Researcher: The target is the COX assembly mitochondrial protein from Rhodosorus marinus.

Target sequence: MSTSEDLKERLPVPKANILIAAAWEIGQKCAEENIKFAKCKAEETHIDHCTREAKQVQNCVHRTLVQCNEQCPAEFEEFRHCLQTRPLVLLKLEDCKEHKFKFRNCMARSDKELEAAAEFRNKVWKVEKEQ

Starting minibinder: NVVDLLLEIVEEYLSGKALEEAKEFIEKLKDYIEKVSKGKEVIVAIDFDDDDDGDYLVIIIIIYDPKTDEIVYLYLRFFKKDQ

In silico complex, binder last:
Amino acid sequence: MSTSEDLKERLPVPKANILIAAAWEIGQKCAEENIKFAKCKAEETHIDHCTREAKQVQNCVHRTLVQCNEQCPAEFEEFRHCLQTRPLVLLKLEDCKEHKFKFRNCMARSDKELEAAAEFRNKVWKVEKEQ
Amino acid sequence: NVVDLLLEIVEEYLSGKALEEAKEFIEKLKDYIEKVSKGKEVIVAIDFDDDDDGDYLVIIIIIYDPKTDEIVYLYLRFFKKDQ
């Protein structure tokens, strides 16, 4: 997967607890890519197949991690640190329940604000285009 | 054995039709999961998601190859619907 220099500088190399901390955001934002990949793998079990679908998931995961760091850096960091103190074989995110909800609530509010701003711009664009 | 762990998790948290559907889905991915996880580090995380249409069990699987630093990320979401 090709990544830009800007993306590399924004995010450290993804680690398991970074991915787990962002897992709900990844699942919500990359659902379509995950479904396509899962369907492809259900039909093609060979590891070398579905590389396009896998790349699309990886790109979406990376983009989502950038959003987590930009929108809610403090909450994301605190959640990641809580998860680092837990046993590594099986992680129960409910062990960090308050950090989990604080981060997810921050992301939900930030996404809502960004959507509202984009929706306003789309309305202005439509009026100008119709004229 | 990652697949056995997944089946244990769904048995613990799901029942009825939801459990049957989760087992069916896991069986479809069994060969892939077993192949890609062989000889690699695996982390399995459990989460819960409360949505407008009910509660979901979430299973997150991260498979890490320490030799290549490659990561496989699987996000599985199963409806807990009361039967």
């Amino acid at each position: 997967m090709s990544t830009s220099e800007d993306l590399k500088e924004r995010l450290p190399v993804p680690k398991a607890n970074i991915l787990i901390a962002a897992a709900w955001e990844i699942g919500q934002k990359c659902a379509e890519e995950n479904i396509k990949f899962a369907k492809c793998k259900a039909e093609e079990t060979h590891i070398d197949h579905c590389t396009r679908e896998a790349k699309q998931v990886q790109n979406c995961v990376h983009r989502t991690l950038v959003q987590c760091n930009e929108q809610c850096p403090a909450e994301f960091e605190e959640f990641r640190h809580c998860l680092q103190t837990r046993p590594l074989v099986l992680l129960k995110l409910e062990d960090c329940k308050e950090h989990k909800f604080k981060f997810r609530n921050c992301m939900a509010r930030s996404d809502k604000e960004l959507e509202a701003a984009a929706e306003f711009r789309n309305k202005v664009w439509k009026v100008e285009k119709e004229q | 054995n990652v697949v056995d762990l997944l089946l244990e998790i769904v048995e613990e948290y799901l029942s009825g039709k939801a459990l049957e559907e989760a087992k069916e889905f896991i069986e479809k991915l069994k060969d892939y999961i077993e192949k890609v996880s062989k000889g690699k580090e695996v982390i399995v995380a459990i989460d819960f998601d409360d949505d407008d249409d009910g509660d979901y069990l979430v299973i997150i699987i991260i498979i890490y190859d320490p030799k290549t630093d490659e990561i496989v990320y699987l996000y599985l979401r199963f409806f807990k619907k009361d039967q």

Modeller: All structures and binding effects discussed here are computed predictions, not measurements.

Researcher: The first design mutates the binder with V44W+A45Y+Y73K. Val44 pairs its backbone with target Val89 and Leu91, Ala45 meets target Ile20 and Leu91, and Tyr73 lies against target Leu19 and Ile26, hydrogen-bonding to the Ala23 backbone.

Modeller: That is a predicted loss against the starting design, which remains the reference. No reliable pose emerges. Two bulky rings may crowd the binder's first strand where it pairs with the target.

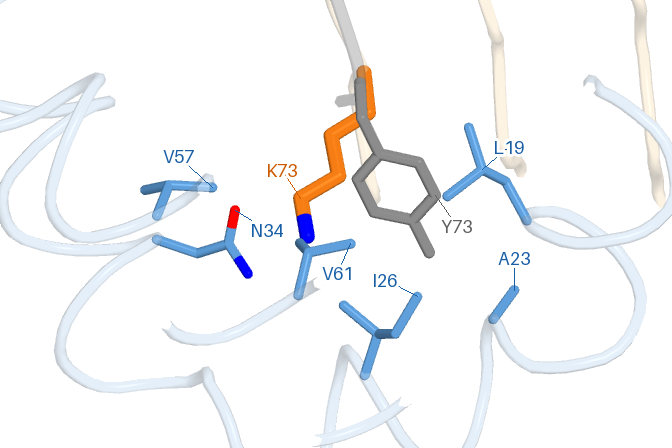
Y73K laid onto the earlier pose near target Leu19, Ala23 and Ile26, with the old side chain gray, the new one orange and target residues blue. Throughout, dashed lines are the polar contacts of just the one model drawn; a bond that most other predictions lack is treated as absent in the text.

Researcher: What about L29A+A45S+I46L? Leu29, in the second helix, grazes target Ala38. Ile46 follows Ala45 on the strand, touching target Leu90 and forming backbone hydrogen bonds with Leu91 and Leu93.

Modeller: A predicted loss, with the placement uncertain. Serine brings a hydroxyl to a greasy spot, and leucine favors strands less than isoleucine does; either could matter.

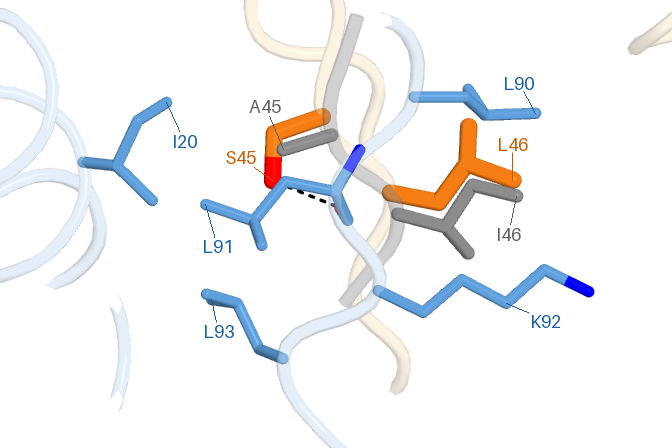
I46L and A45S beside target Ile20 and Leu90 through Leu93.

Researcher: I46H+I60E+I62V changes Ile46 again, plus two second-strand residues: Ile60 contacts target Ala23, and Ile62 target Leu19.

Modeller: The prediction is a loss, without a dependable pose. Two hydrophobic side chains turn polar and a third shrinks, probably a poor match for this nonpolar surface.

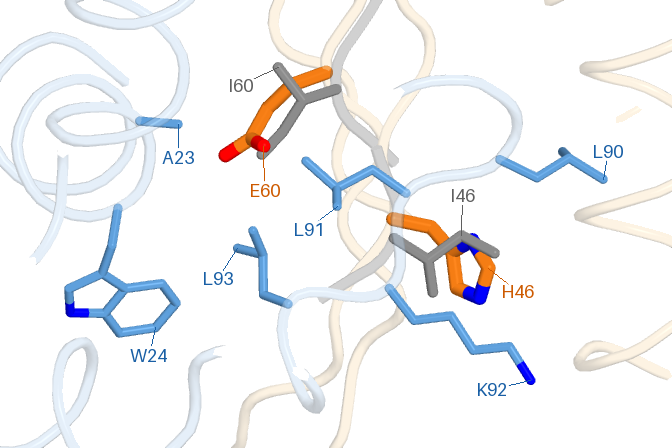
I46H and I60E with target Ala23, Trp24, Leu90 and Leu91.

Researcher: And K28I+A45P? Lys28 brushes target Ala42, while Ala45 sits against target Ile20 and Leu91.

Modeller: It gives a predicted loss and no trustworthy complex. Proline lacks an amide hydrogen and constrains the backbone, so it may distort the pairing strand.

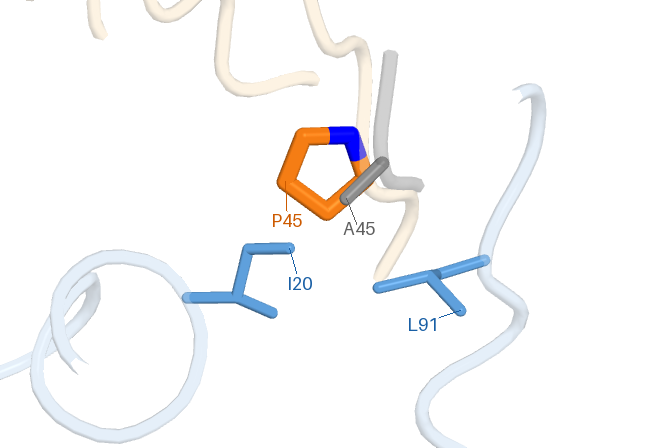
A45P next to target Ile20 and Leu91.

Researcher: A45L+Y73F+Y75W combines Ala45 with both third-strand tyrosines. Tyr73 has its hydrogen bond to target Ala23, and Tyr75 rests on target Ala23 and Gly27.

Modeller: A loss is predicted, and the binder's position is unresolved. Added bulk at 45 or 75 could be responsible, as could the missing hydroxyl at 73; this design cannot separate them.

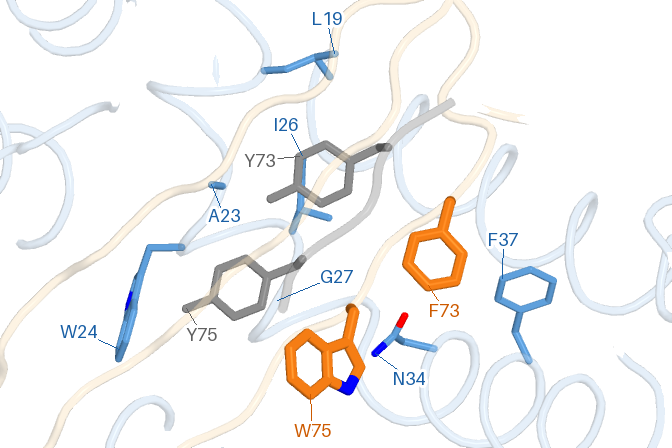
Y73F and Y75W near target Leu19, Ala23, Ile26 and Gly27.

Researcher: In D69N+Y73D, third-strand Asp69 has no steady partner, and Tyr73 gives up the ring that meets target Leu19 and Ile26.

Modeller: This is a predicted gain and becomes the reference. The pose shifts: Asn69 touches target Val13 and Pro14, and Asp73 forms a salt bridge with target Lys41. Binder Ile9 and Phe78 reach target Leu90 and Trp24, respectively, while Val44 loses its bond to target Val89 and Tyr75 leaves target Gly27. The new charge pair may help, but neither mutation is isolated.

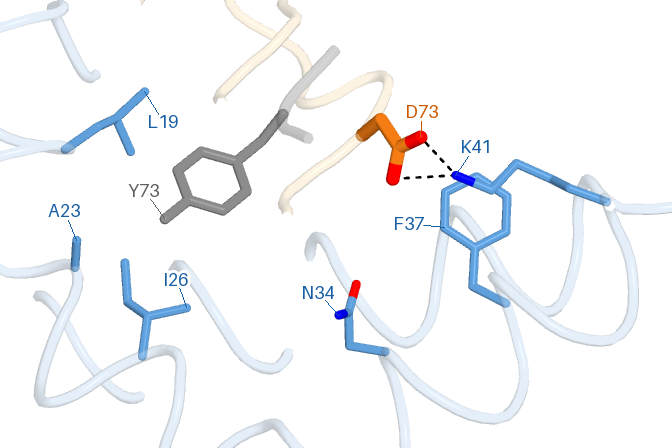
Y73D with target Leu19, Ile26, Phe37 and Lys41.

Researcher: On that reference, how does E12Y+D49Q+Y75D fare? Glu12, in the first helix, and Tyr75 have no lasting contacts; Asp49 just reaches target Trp24.

Modeller: Predicted binding is essentially unchanged, so the reference stays. Gln49 sits more fully against target Trp24, Asp75 skims target Lys41, and Tyr12 finds no partner. Binder Ile9 loses target Leu90, so small effects may cancel.

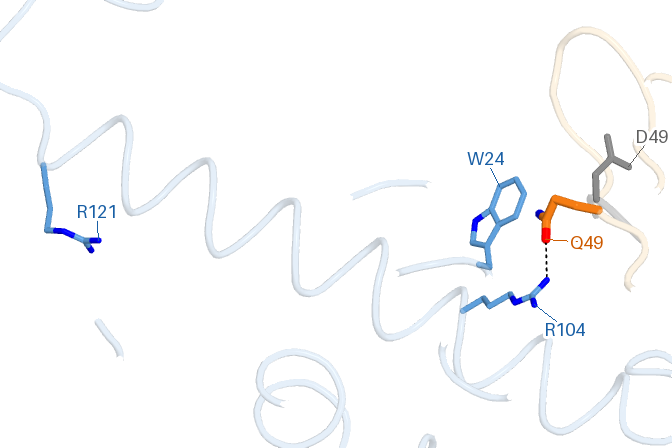
D49Q beside target Trp24, Arg104 and Arg121.

Researcher: Next is L5V+Y32D+A45F. Leu5 touches target Leu90, Tyr32 hydrogen-bonds to target Lys41, and Ala45 still meets target Ile20 and Leu91.

Modeller: A large predicted loss, with no credible pose. Phenylalanine may not fit where a methyl group did, and the smaller side chains at 5 and 32 may fall short of their partners.

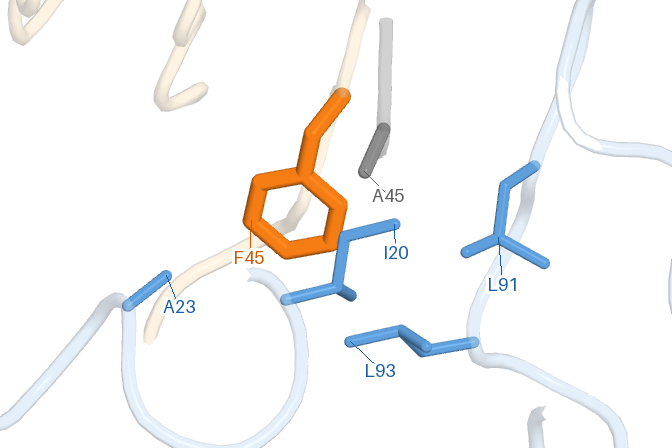
A45F among target Ile20, Ala23, Leu91 and Leu93.

Researcher: A45E+D47E+F78W alters Ala45 and nearby Asp47, which touches target Leu93 and forms salt bridges with Lys100 and Arg104, despite the like charge of target Glu94. Phe78 lies against target Trp24.

Modeller: The predicted loss is large, and the docking uncertain. Glu45 would put a charge among hydrophobic groups, while Glu47 keeps its charge but could misalign the salt bridges.

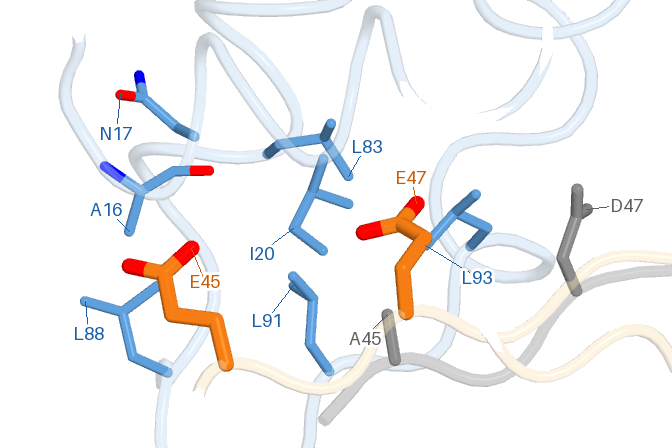
D47E and A45E laid onto the earlier pose near target Ile20, Leu91 and Leu93.

Researcher: What happens with E21P+N69K+E70Q? Glu21 has no steady contact, Asn69 meets target Val13 and Pro14, and Glu70 touches target Gln58.

Modeller: It comes out as a predicted loss, lacking a settled pose. Proline could disturb the binder's second helix, and the other mutations make the third strand's start more positive, which may not suit it.

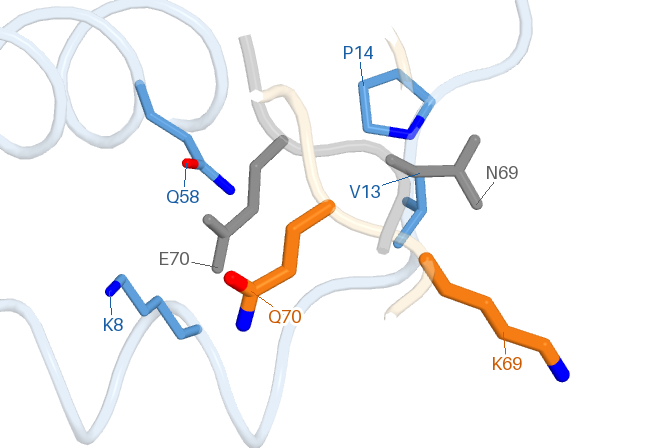
N69K and E70Q with target Lys8, Val13, Pro14 and Gln58.

Researcher: Consider I9M+A45Y+F48K. Ile9 contacts target Leu90, Ala45 target Ile20 and Leu91, and Phe48 target Glu94.

Modeller: Here the predicted loss is large, with no firm placement. Lysine might seem a good partner for target Glu94, but any benefit is hidden. Crowding by Tyr45 is one plausible cause.

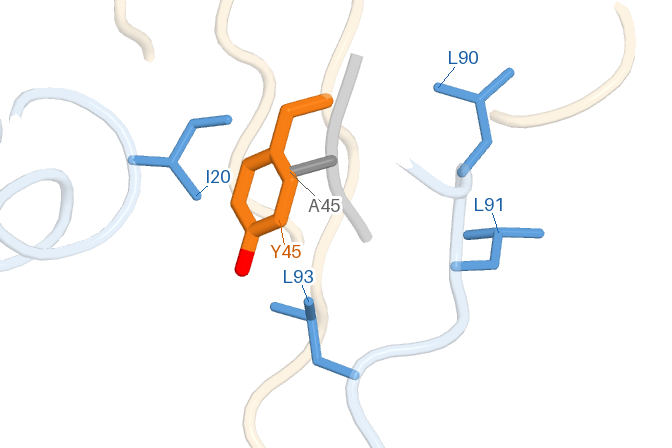
A45Y beside target Ile20, Leu90, Leu91 and Leu93.

Researcher: And E12K+I71V+F78N? Glu12 has no regular partner. Ile71 touches target Leu19 and Val61 and hydrogen-bonds through its backbone to Gln58; Phe78 meets target Trp24.

Modeller: Another predicted loss, without a reliable structure for the complex. Valine and asparagine both offer less nonpolar surface, which may loosen the third strand's hold.

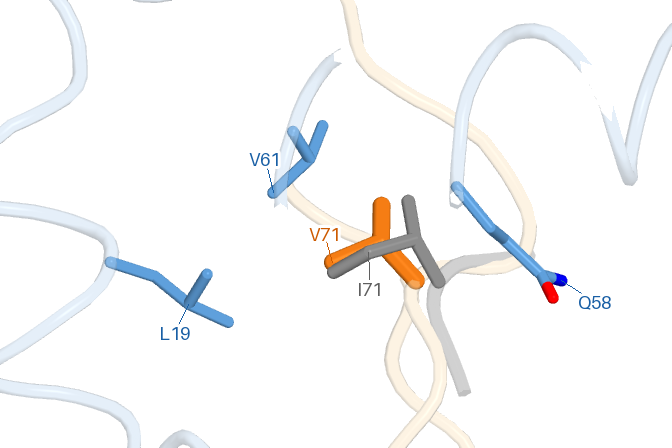
I71V laid onto the earlier pose with target Leu19, Gln58 and Val61.

Researcher: E12N+I46L+F48M revisits the unpartnered Glu12, along with Ile46, backbone-bonded to target Leu91 and Leu93, and Phe48, next to target Glu94.

Modeller: These mild-looking mutations bring a large predicted loss and an undefined pose. Leucine can make the same backbone bonds, so I suspect side-chain shape or strand stability matters here.

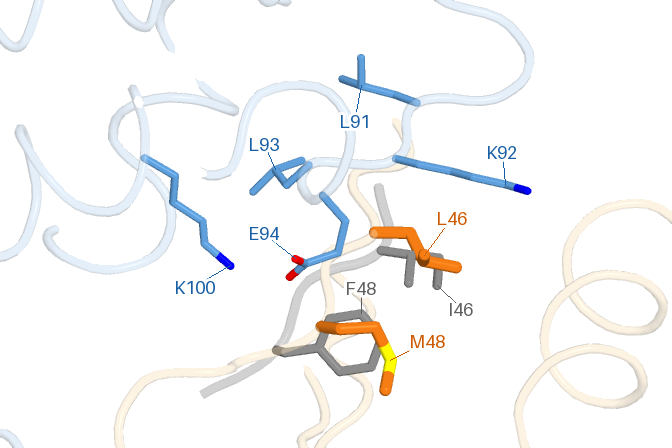
I46L and F48M laid onto the earlier pose along target Leu91 through Glu94.

Researcher: How about D50L+I62V+F78M? Asp50 lightly contacts target Lys100, Ile62 lies against target Leu19 and Ile20, and Phe78 against target Trp24.

Modeller: The result is a large predicted loss, with no convincing pose. Removing an acid near a lysine, trimming Ile62 and losing an aromatic ring could each contribute.

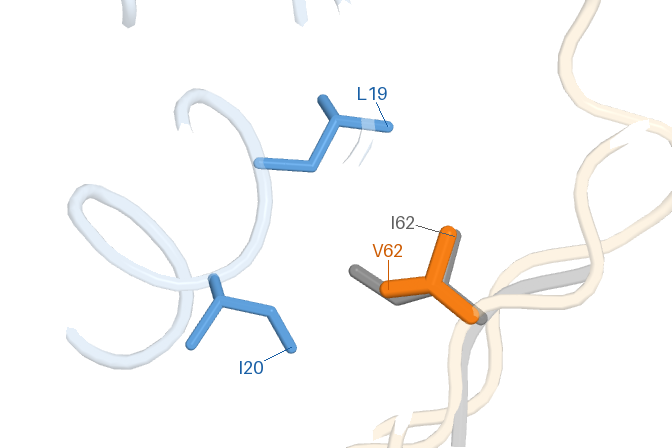
I62V against target Leu19 and Ile20.

Researcher: In S37T+A45I+Y75M, neither Ser37 nor Tyr75 holds a steady contact, whereas Ala45 adjoins target Ile20 and Leu91.

Modeller: A predicted loss, again unreliably placed. Every design replacing Ala45 has fared worse, whether the substitute is small, bulky, polar or nonpolar. That suggests a close fit for alanine, although other mutations always accompany the change.

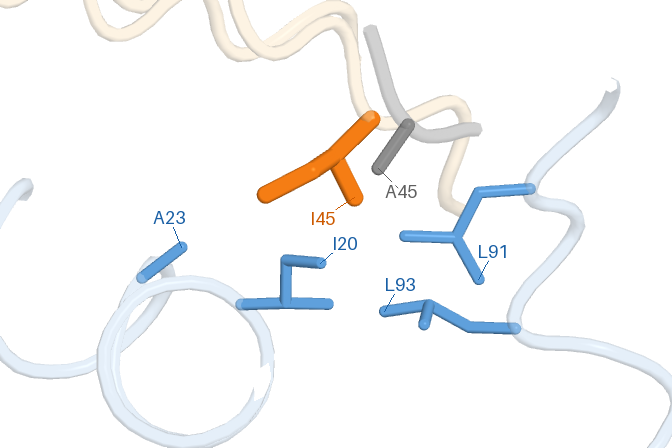
A45I among target Ile20, Ala23, Leu91 and Leu93.

Researcher: What of D50G+I60H+D73E? Asp50 grazes target Lys100, Ile60 touches target Ala23, and Asp73 pairs with target Lys41.

Modeller: The models predict a loss and leave the pose in doubt. Glu73 retains the charge, so suspicion falls partly on a polar histidine facing target Ala23 and on glycine loosening the first strand.

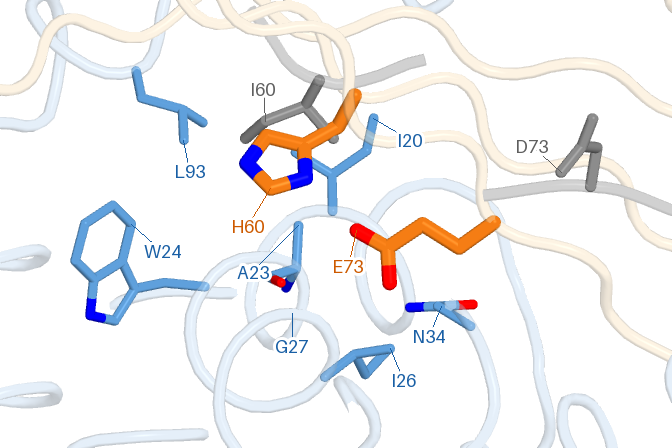
D73E and I60H near target Ala23, Trp24, Ile26 and Asn34.

Researcher: I9V+Y32F+Y75F shortens Ile9, which meets target Leu90, and removes two hydroxyls. Tyr32 hydrogen-bonds to target Lys41; Tyr75 has no steady partner.

Modeller: That yields a predicted gain and a new reference. Val9 only brushes target Leu90 and Lys92, and neither phenylalanine makes a lasting contact. However, binder Val2 now meets target Val89 and Leu90, and binder Leu6 also reaches Leu90. The first helix may settle better, though the mutated residues' own contacts don't explain the gain.

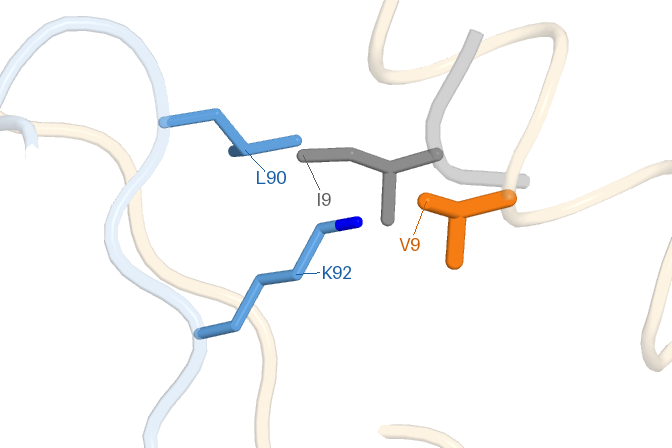
I9V, with the old binder laid onto the new pose, beside target Leu90 and Lys92.

Researcher: From there comes V44I+V72M+D73F. Val44 touches target Leu90 and pairs its backbone with Leu91. Val72 hydrogen-bonds through its backbone to target Lys41, which also forms the salt bridge with Asp73.

Modeller: A large predicted gain, and all three mutations carry forward. The pose shifts, and Ile44 adds a backbone bond to target Leu90. Met72 lies against target Phe37 and Lys41, and Phe73 against target Ile26, Asn34 and Val61. Binder Phe32 gains target Ala38 and Ala42, and binder Lys35 bonds to the target Lys41 backbone. Binder Val2 loses its contacts with target Val89 and Leu90, and binder Leu5 leaves Val89.

Broader hydrophobic contact probably outweighs the lost salt bridge. Phe73 also appeared in a losing design, so its value may depend on the accompanying mutations.

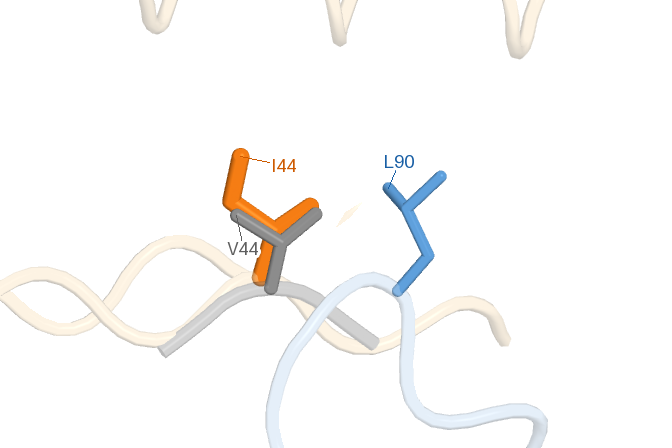
V44I next to target Leu90.

Researcher: Which design is best overall?

Modeller: That last one, a large predicted gain over the start, with a confidently modelled interface. It carries I9V+Y32F+V44I+D69N+V72M+Y73F+Y75F.

Final sequence: NVVDLLLEVVEEYLSGKALEEAKEFIEKLKDFIEKVSKGKEVIIAIDFDDDDDGDYLVIIIIIYDPKTNEIMFLFLRFFKKDQ

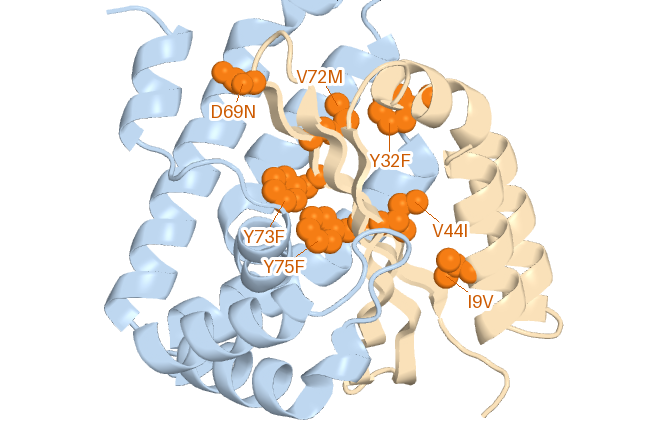
The final complex, with the target pale blue, the binder pale orange and side chains that differ from the start as orange spheres.

Researcher: What does this target want from a binder?

Modeller: The predictions favor a strand that pairs with the target's Leu90 to Leu93 loop, with isoleucines at binder positions 44 and 46 and alanine between them, now touching target Leu93. Binder Asp47 supplies the acid for target Lys100 and Arg104, and Phe48 rests against target Glu94.

They also favor hydrophobic cover for the target's helices. Binder Ile43, Ile60, Ile62 and Phe75 span the stretch from target Ala16 to Gly27, Phe73 reaches target Ile26 and Val61, and Phe32 and Met72 cover target Phe37 to Ala42. Binder Glu12 and Glu70 add salt bridges to target Lys92 and Lys41, respectively.

The predictions argue against replacing Ala45 or Ile46, putting polar groups at 60, or shortening Ile62. Since mutations always come in groups, these preferences remain inferences.